Q: The target is a Nudix hydrolase domain-containing protein from the unclassified Parcubacteria group.

Target sequence: MITHQRHFACAVICRRTREGLQALVFESVTTNPRTGRAGKIKLKFPGGMQKGLETAFETMTREVQEETGLKVTGARRVYERESPENRKIIQFGFLVEIDDCTGVLHTRGMRDGNTTLSKPTWVDVRVILRGGLIDNHHRMFLAALRDFRRC

Starting minibinder: FDVDGFGLSPEDAAKVKELVAQLDALSAYGVDSDFPDEEILAKRDAMSPIQKGMIRTKKLQIGDILNKILFQ

Modelled complex:
């Protein structure tokens, strides 16, 4: 039976530094198209919705390359959950170590529809935990941190 | 949500597990998505500042617990 389920897939791209563990995030602002009001600045990880018949890994790698400039060559899927607000969508999360990436980070932000993204920025995971991470990335981030500690 | 992989004390693991369940009950994990449609936008508009504050507080509580073991 063919289902209507689609997915979105995001990457928690991590590196170890002398000062601690860091992950790659954007500052994100989304404007409500009905009211014209800009929302608060939120942190988000690279990722996005499935296009066509992509696997979760293909969705993640395409979005990462578009948004950050990095080409992911290896990842571990650490999160899979039906969207609590839309059961037709599955949320996937990947843990990606920077050593499994090639390419050069973008130095400028971008617009994607009603959303403006900053340039990709390395931020200490302890700061991300206390920052304004968008809600649907928070549970995924916890899963990635759990698994990252094992690496 | 499996918290056991963090290596937390049993008390802290139970607290994190409870806080995640509370965030799920507040519908925290679905409203600021990358794919808002009319239904999601309506849910965002219905969420009060008090509910948003509760969500932020619970996220901070989780962070405080996890920050005890990150990089130690």
């Amino acid at each position: 039976m063919i289902t209507h389920q689609r997915h979105f897939a995001c990457a928690v791209i991590c590196r170890r530094t002398r000062e601690g563990l860091q992950a790659l995030v954007f500052e994100s602002v989304t404007t409500n198209p009905r009211t014209g009001r800009a929302g608060k600045i939120k942190l988000k990880f690279p990722g996005g919705m499935q296009k066509g018949l992509e696997t979760a890994f293909e969705t993640m790698t395409r979005e990462v390359q578009e948004e950050t400039g990095l080409k992911v060559t290896g990842a571990r899927r650490v999160y899979e959950r039906e969207s609590p607000e839309n059961r037709k969508i599955i949320q996937f999360g990947f843990l990606v170590e920077i050593d499994d990436c090639t390419g050069v980070l973008h130095t400028r932000g971008m617009r994607d529809g009603n959303t403006t993204l900053s340039k990709p920025t390395w931020v200490d995971v302890r700061v991300i935990l206390r920052g304004g991470l968008i809600d649907n990335h928070h549970r995924m981030f916890l899963a990635a941190l759990r698994d990252f500690r094992r690496c | 949500f499996d918290v056991d992989g963090f290596g937390l004390s049993p008390e802290d693991a139970a607290k994190v597990k409870e806080l995640v369940a509370q965030l799920d009950a507040l519908s925290a994990y679905g409203v600021d998505s990358d794919f808002p449609d009319e239904e999601i936008l309506a849910k965002r508009d219905a969420m009060s500042p008090i509910q948003k504050g509760m969500i932020r507080t619970k996220k901070l509580q989780i962070g405080d617990i996890l920050n005890k073991i990150l990089f130690q």

A: All the structures and binding effects here are computed predictions, not measurements.

Q: What happens to binding if we go with alanine in place of the binder's Leu23?

A: It is predicted to weaken, so the starting design remains the reference. Leu23, in the first helix, only grazes the target's His138. Alanine rests against that histidine, but the binder shifts, and its Phe1 and Phe6 lose contacts. The leucine may help hold the binder in position.

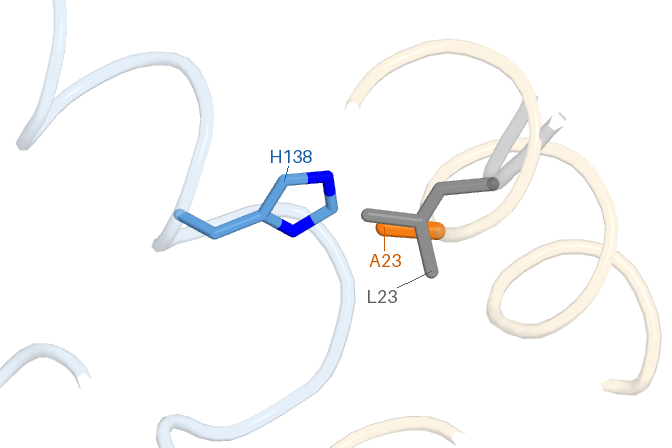
Alanine in place of Leu23 beside His138, with the old side chain gray, the new one orange and target residues blue. Dashes in these pictures mark polar contacts in a single prediction; a bond that most other predictions lack is treated as absent in the text.

Q: Would asparagine in place of Phe1, with arginine in place of Asp32, hurt how the binder sticks?

A: Yes, it's predicted to hurt, and the reference stays. Phe1 lies against the target's Arg139, Leu142 and Ala143, whereas asparagine finds no stable partner. At loop position 32, arginine reaches the target's Phe8 but gives up a salt bridge to its Lys42. Either loss could be responsible.

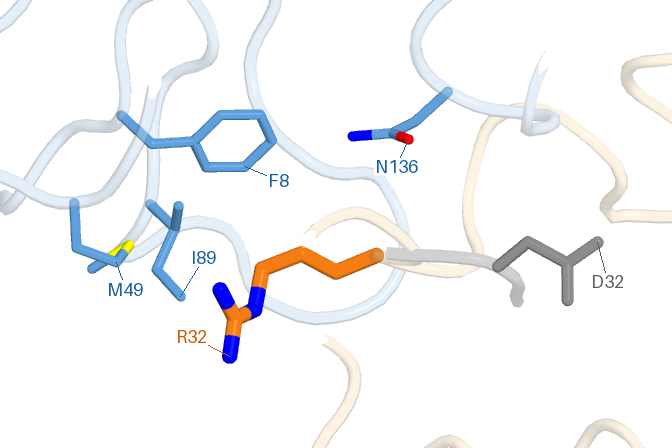
Arginine in place of Asp32 near the target's Phe8, Met49, Ile89 and Asn136, with the old binder laid onto the new pose.

Q: Is the mutant with glutamate in place of Asp45 and glutamine in place of Phe71 likely to gain or lose affinity?

A: It is predicted to gain, and becomes the reference. Asp45, in the second helix, hardly reaches the target's Asn32. Glutamate, one carbon longer, hydrogen-bonds to it and forms a salt bridge with the target's Arg34. Glutamine at 71 loses most of the ring's contact with the target's Arg126. The added reach at 45 is a plausible cause, though neither change is tested alone.

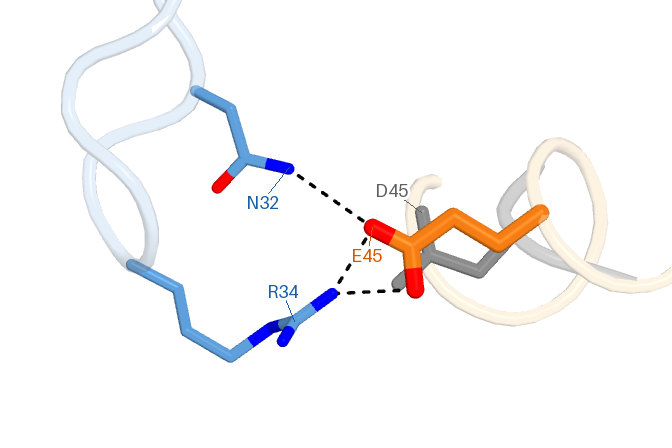
Glutamate in place of Asp45, with the target's Asn32 and Arg34.

Q: Would tyrosine in place of both Asp34 and Glu45 be a gain or a loss?

A: A large predicted loss, so neither is kept. In the reference, these acids pair with the target's Lys44 and Arg34, respectively. Bulky, neutral tyrosines cannot make such salt bridges, but the mutant has no reliable placement on the target, so its contacts are unknown.

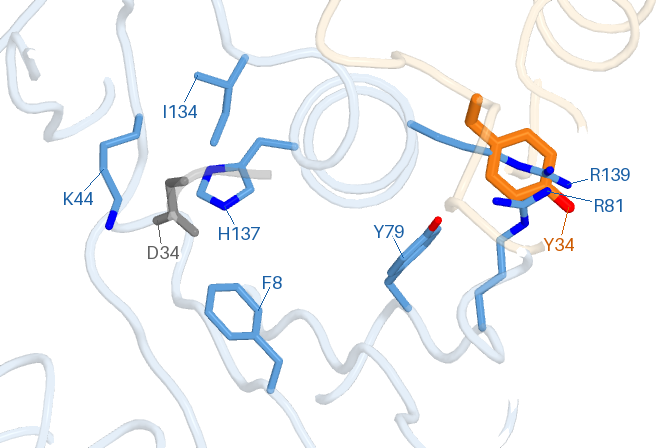
Tyrosine in place of Asp34, laid onto the earlier design's pose, near target residues including Phe8, Lys44, Ile134 and His137.

Q: Could you tell me whether aspartate in place of Asn67 loses or gains affinity relative to the reference?

A: Neither, by the prediction, and Asn67 stays. In the third helix, it hydrogen-bonds to the backbone of the target's Arg126. Aspartate still leans on that residue but trades the hydrogen bond for a salt bridge to the target's Arg130, apparently an even exchange.

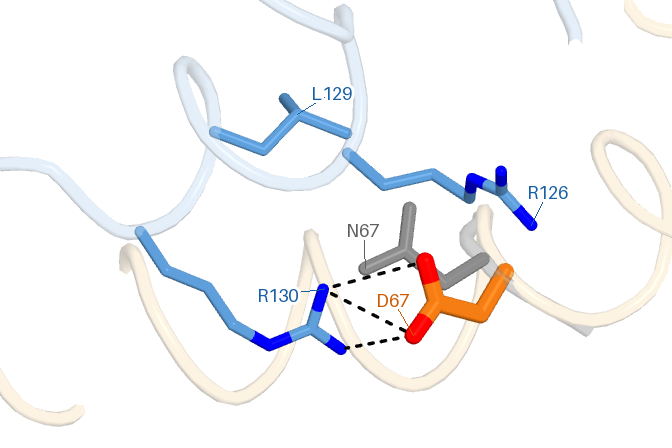
Aspartate in place of Asn67, with the target's Arg126, Leu129 and Arg130.

Q: What happens with valine in place of Ile69?

A: Predicted binding is roughly unchanged, and the reference stands. Both residues, at the end of the third helix, touch the target's Arg149 and hydrogen-bond to it through their backbone. Isoleucine's extra carbon seems to add little.

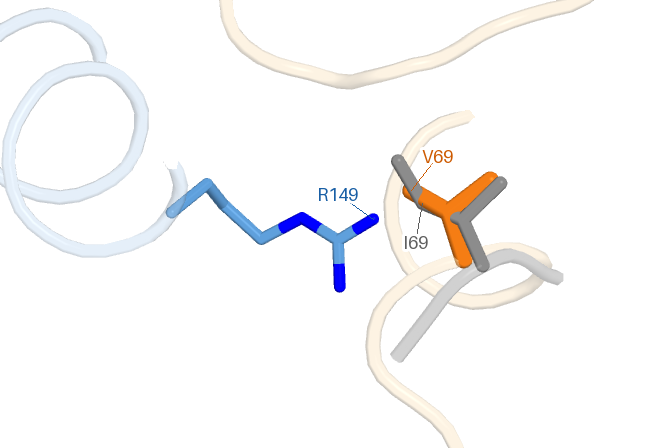
Valine in place of Ile69, beside the target's Arg149.

Q: Would glycine in place of Leu66 hurt binding?

A: Yes, it's predicted to hurt badly, so the leucine stays. From the third helix it makes a hydrophobic contact with the target's Leu129, which glycine almost entirely loses. The binder's Asn67 also loses its hydrogen bond to the target's Arg126. Glycine's flexibility may loosen the helix as well.

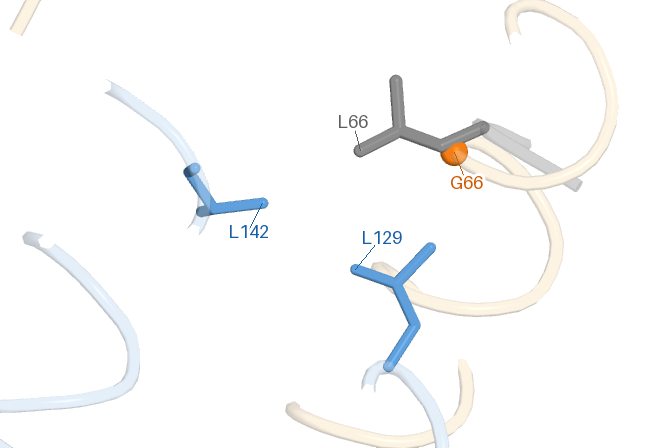
Glycine in place of Leu66, with the target's Leu129 and Leu142.

Q: Is aspartate in place of Leu23 likely to gain or lose affinity?

A: It is expected to lose a great deal and is not carried forward. Aspartate gains a hydrogen bond to the target's His138, which leucine only brushes, but the binder moves and its Tyr29 loses hold of that same histidine. Alanine also shifts the pose, suggesting that a large hydrophobic residue here supports the binder's shape or seating.

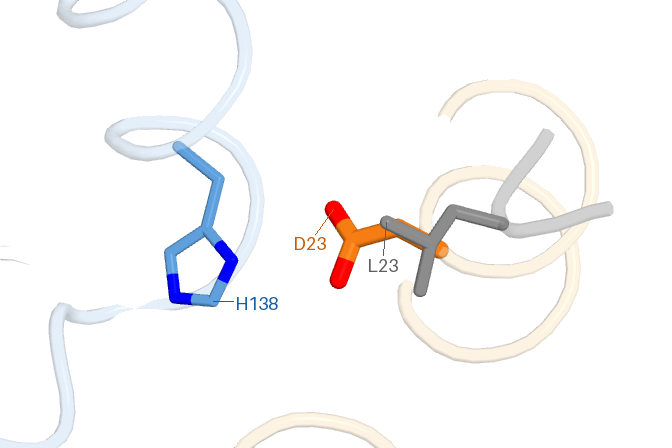
Aspartate in place of Leu23, beside the target's His138.

Q: Would tryptophan in place of Tyr29, with leucine in place of Glu45, be a gain or a loss?

A: A predicted loss, leaving the reference as it is. At loop position 29, tryptophan keeps contact with the target's His138 and Arg139 and adds its Pro84 and Asn136, but lacks tyrosine's hydrogen bond to His138. Leucine at 45 abandons the target's Asn32 and Arg34. The extra hydrophobic surface apparently fails to repay the lost polar bonds, though the two effects can't be separated.

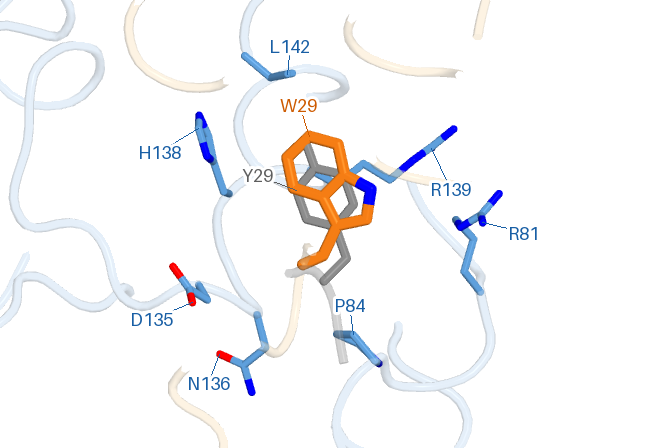
Tryptophan in place of Tyr29, among target residues including Pro84, Asn136, His138 and Arg139.

Q: Does isoleucine in place of Phe35 lose or gain affinity against the reference?

A: It gains in the prediction, and this mutant is the new reference. The phenylalanine, in the loop before the second helix, touches only the target's Phe8, while isoleucine meets both Phe8 and Ile89. Nearby, the binder's Asp32 gains a backbone hydrogen bond with the target's Asp135. The smaller, branched side chain may fit this hydrophobic patch better and let the loop settle.

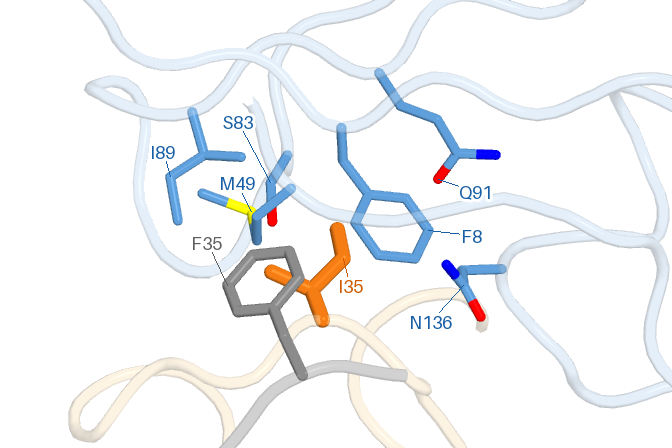
Isoleucine in place of Phe35 near target residues including Phe8, Met49 and Ile89, with the old binder laid onto the new pose.

Q: What happens if we go with tryptophan in place of Lys59 and lysine in place of Leu70?

A: Predicted binding gets much weaker, and both are dropped. Lys59, in the third helix, forms a salt bridge with the target's Asp135, hydrogen-bonds to its Leu133 backbone and lies along its His138. Tryptophan touches His138 and Arg139 but makes neither polar bond. Leu70 rests on the target's Arg126 and Arg149, where lysine makes no lasting contact, perhaps because like charges repel.

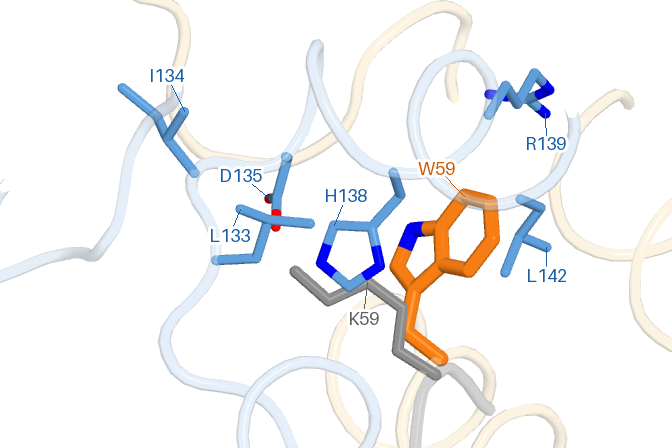
Tryptophan in place of Lys59, with target residues including Leu133, Asp135, His138 and Arg139.

Q: Would tyrosine in place of Phe1, with valine in place of Ile40, hurt binding?

A: No, it's predicted to help, and this becomes the reference. Tyrosine keeps the ring contact with the target's Leu142, adds a hydrogen bond to that residue's backbone, and touches its Arg146 instead of Ala143. In the second helix, valine rests on the target's Glu85, which isoleucine only skims. The binder's Gly30 and Val31 also gain backbone hydrogen bonds to the target's Asp135. Either change, or both, could account for the result.

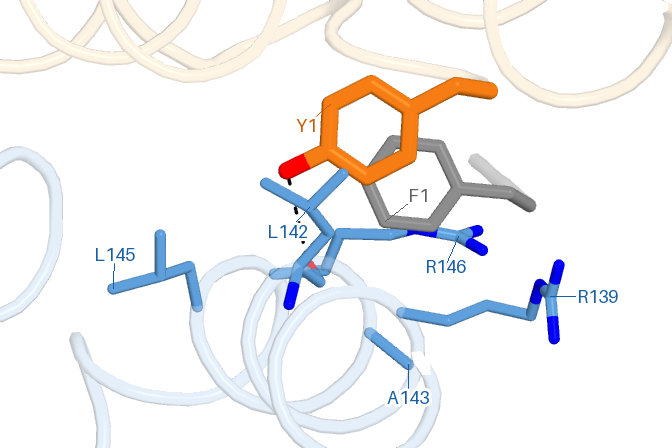
Tyrosine in place of Phe1, with target residues including Leu142, Ala143 and Arg146.

Q: Is the mutant with methionine in place of Val20 and asparagine in place of Lys59 likely to gain or lose affinity?

A: A heavy loss is predicted, so the reference holds. From the first helix, methionine contacts the target's Arg139, whereas valine only grazes its Leu142. Asparagine, shorter than lysine and uncharged, keeps the target's His138 but loses the bonds to its Asp135 and Leu133. The binder's Tyr1 also comes away from Leu142. Position 59 is a likely cause, but methionine may contribute.

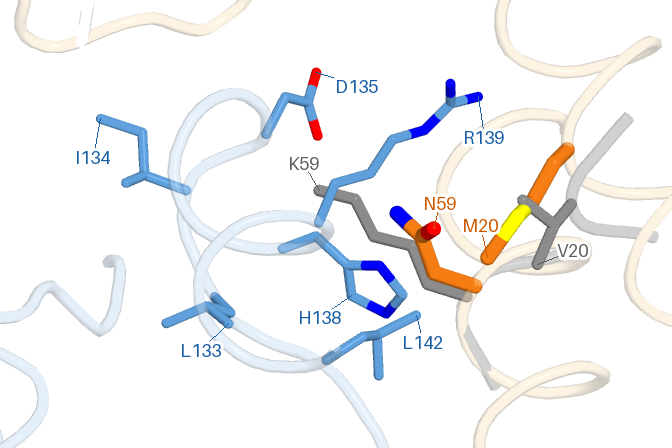
Asparagine in place of Lys59 and methionine in place of Val20, with target residues including Leu133, Asp135, His138, Arg139 and Leu142.

Q: Would glutamate in place of Asp34, with serine in place of Lys59, be a gain or a loss?

A: A large loss in the prediction, and neither is adopted. In the reference, Asp34 pairs with the target's Lys44 and hydrogen-bonds to its Asn136 and His137. Glutamate might be too long for that network, and serine cannot replace lysine's salt bridge. With no dependable pose for this mutant, both ideas remain inferences.

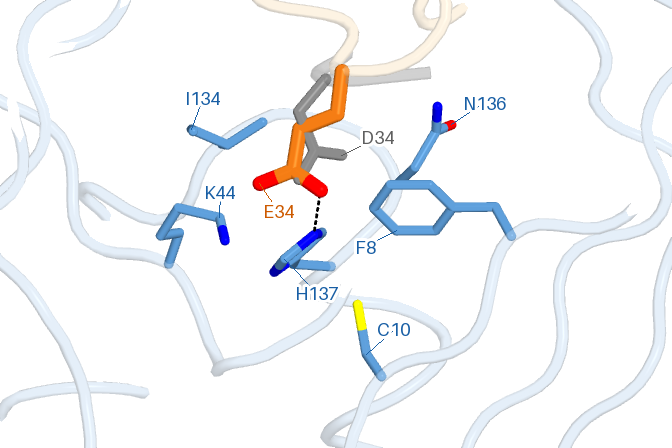
Glutamate in place of Asp34, with target residues including Lys44, Asn136 and His137.

Q: Could you tell me whether aspartate in place of Gly30 loses or gains affinity?

A: The prediction shows neither, and glycine stays. Its backbone hydrogen-bonds to the target's Asp135, while aspartate instead forms salt bridges with the target's Arg81 and Arg139. The binder's Asp24 loses its own bridge to Arg81, so the two acids may be competing for a partner.

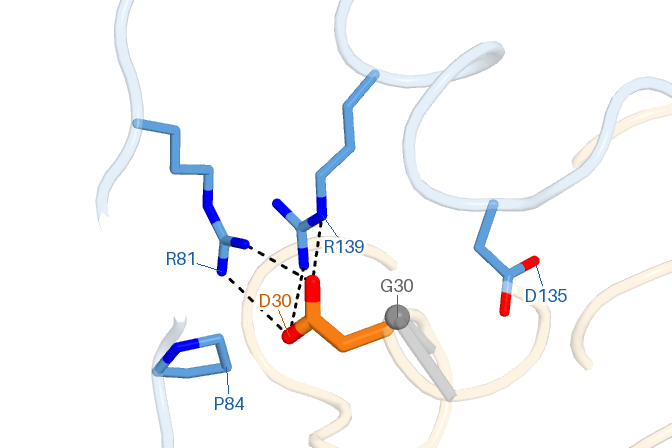
Aspartate in place of Gly30, with the target's Arg81, Pro84, Asp135 and Arg139.

Q: What happens to binding with leucine in place of Lys59?

A: It is predicted to weaken sharply, and lysine stays. Leucine touches the target's Asp135 and His138 but offers no salt bridge to Asp135 or hydrogen bond to its Leu133. The binder's Tyr29 also loses its hydrogen bond to His138. This lone change suggests that the charged tip matters, consistent with the mutants carrying tryptophan, asparagine or serine here.

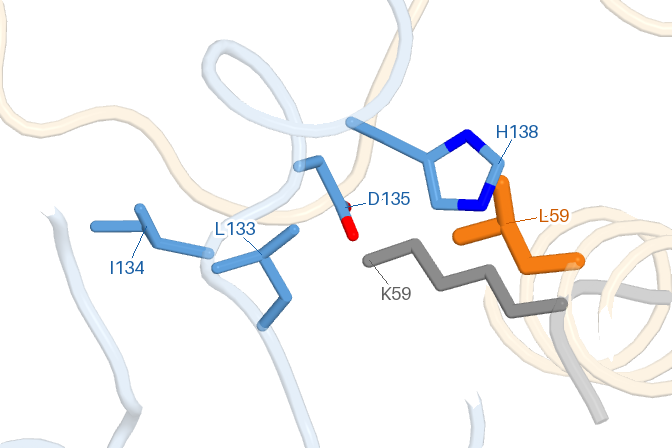
Leucine in place of Lys59, with the target's Leu133, Ile134, Asp135 and His138.

Q: Which design comes out best?

A: The one carrying Tyr1, Ile35, Val40, Glu45 and Gln71. It has a confidently modelled interface and is predicted to bind far better than the start.

Final sequence: YDVDGFGLSPEDAAKVKELVAQLDALSAYGVDSDIPDEEVLAKREAMSPIQKGMIRTKKLQIGDILNKILQQ

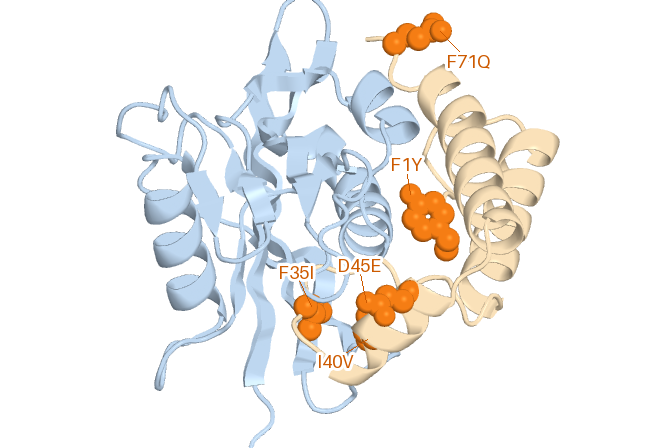
The final complex, with the target pale blue, the binder pale orange and side chains that differ from the start as orange spheres.

Q: What does this target want from a binder?

A: The predictions favor lysine at binder position 59, bonded to the target's Asp135 and Leu133 backbone. They also favor well-placed acids: Asp32 against the target's Lys42, Asp34 against its Lys44, Glu45 against its Arg34, and Asp24 against its Arg81 and Arg139. Those roles are less certain, since none is changed alone.

Among hydrophobic residues, they favor Ile35 on the target's Phe8 and Ile89, Leu66 on its Leu129, and Leu23, apparently for support. With less direct evidence, they favor tyrosines at 1 and 29, which combine packing with hydrogen bonds to the target's Leu142 and His138, respectively, and Leu70 against its Arg126.

The predictions argue against removing the charge at 59, putting glycine at 66, or placing a small or acidic residue at 23. Positions 30, 67 and 69 tolerate the changes tried, but a new salt bridge that costs existing bonds, as at 30 and 67, brings no predicted gain.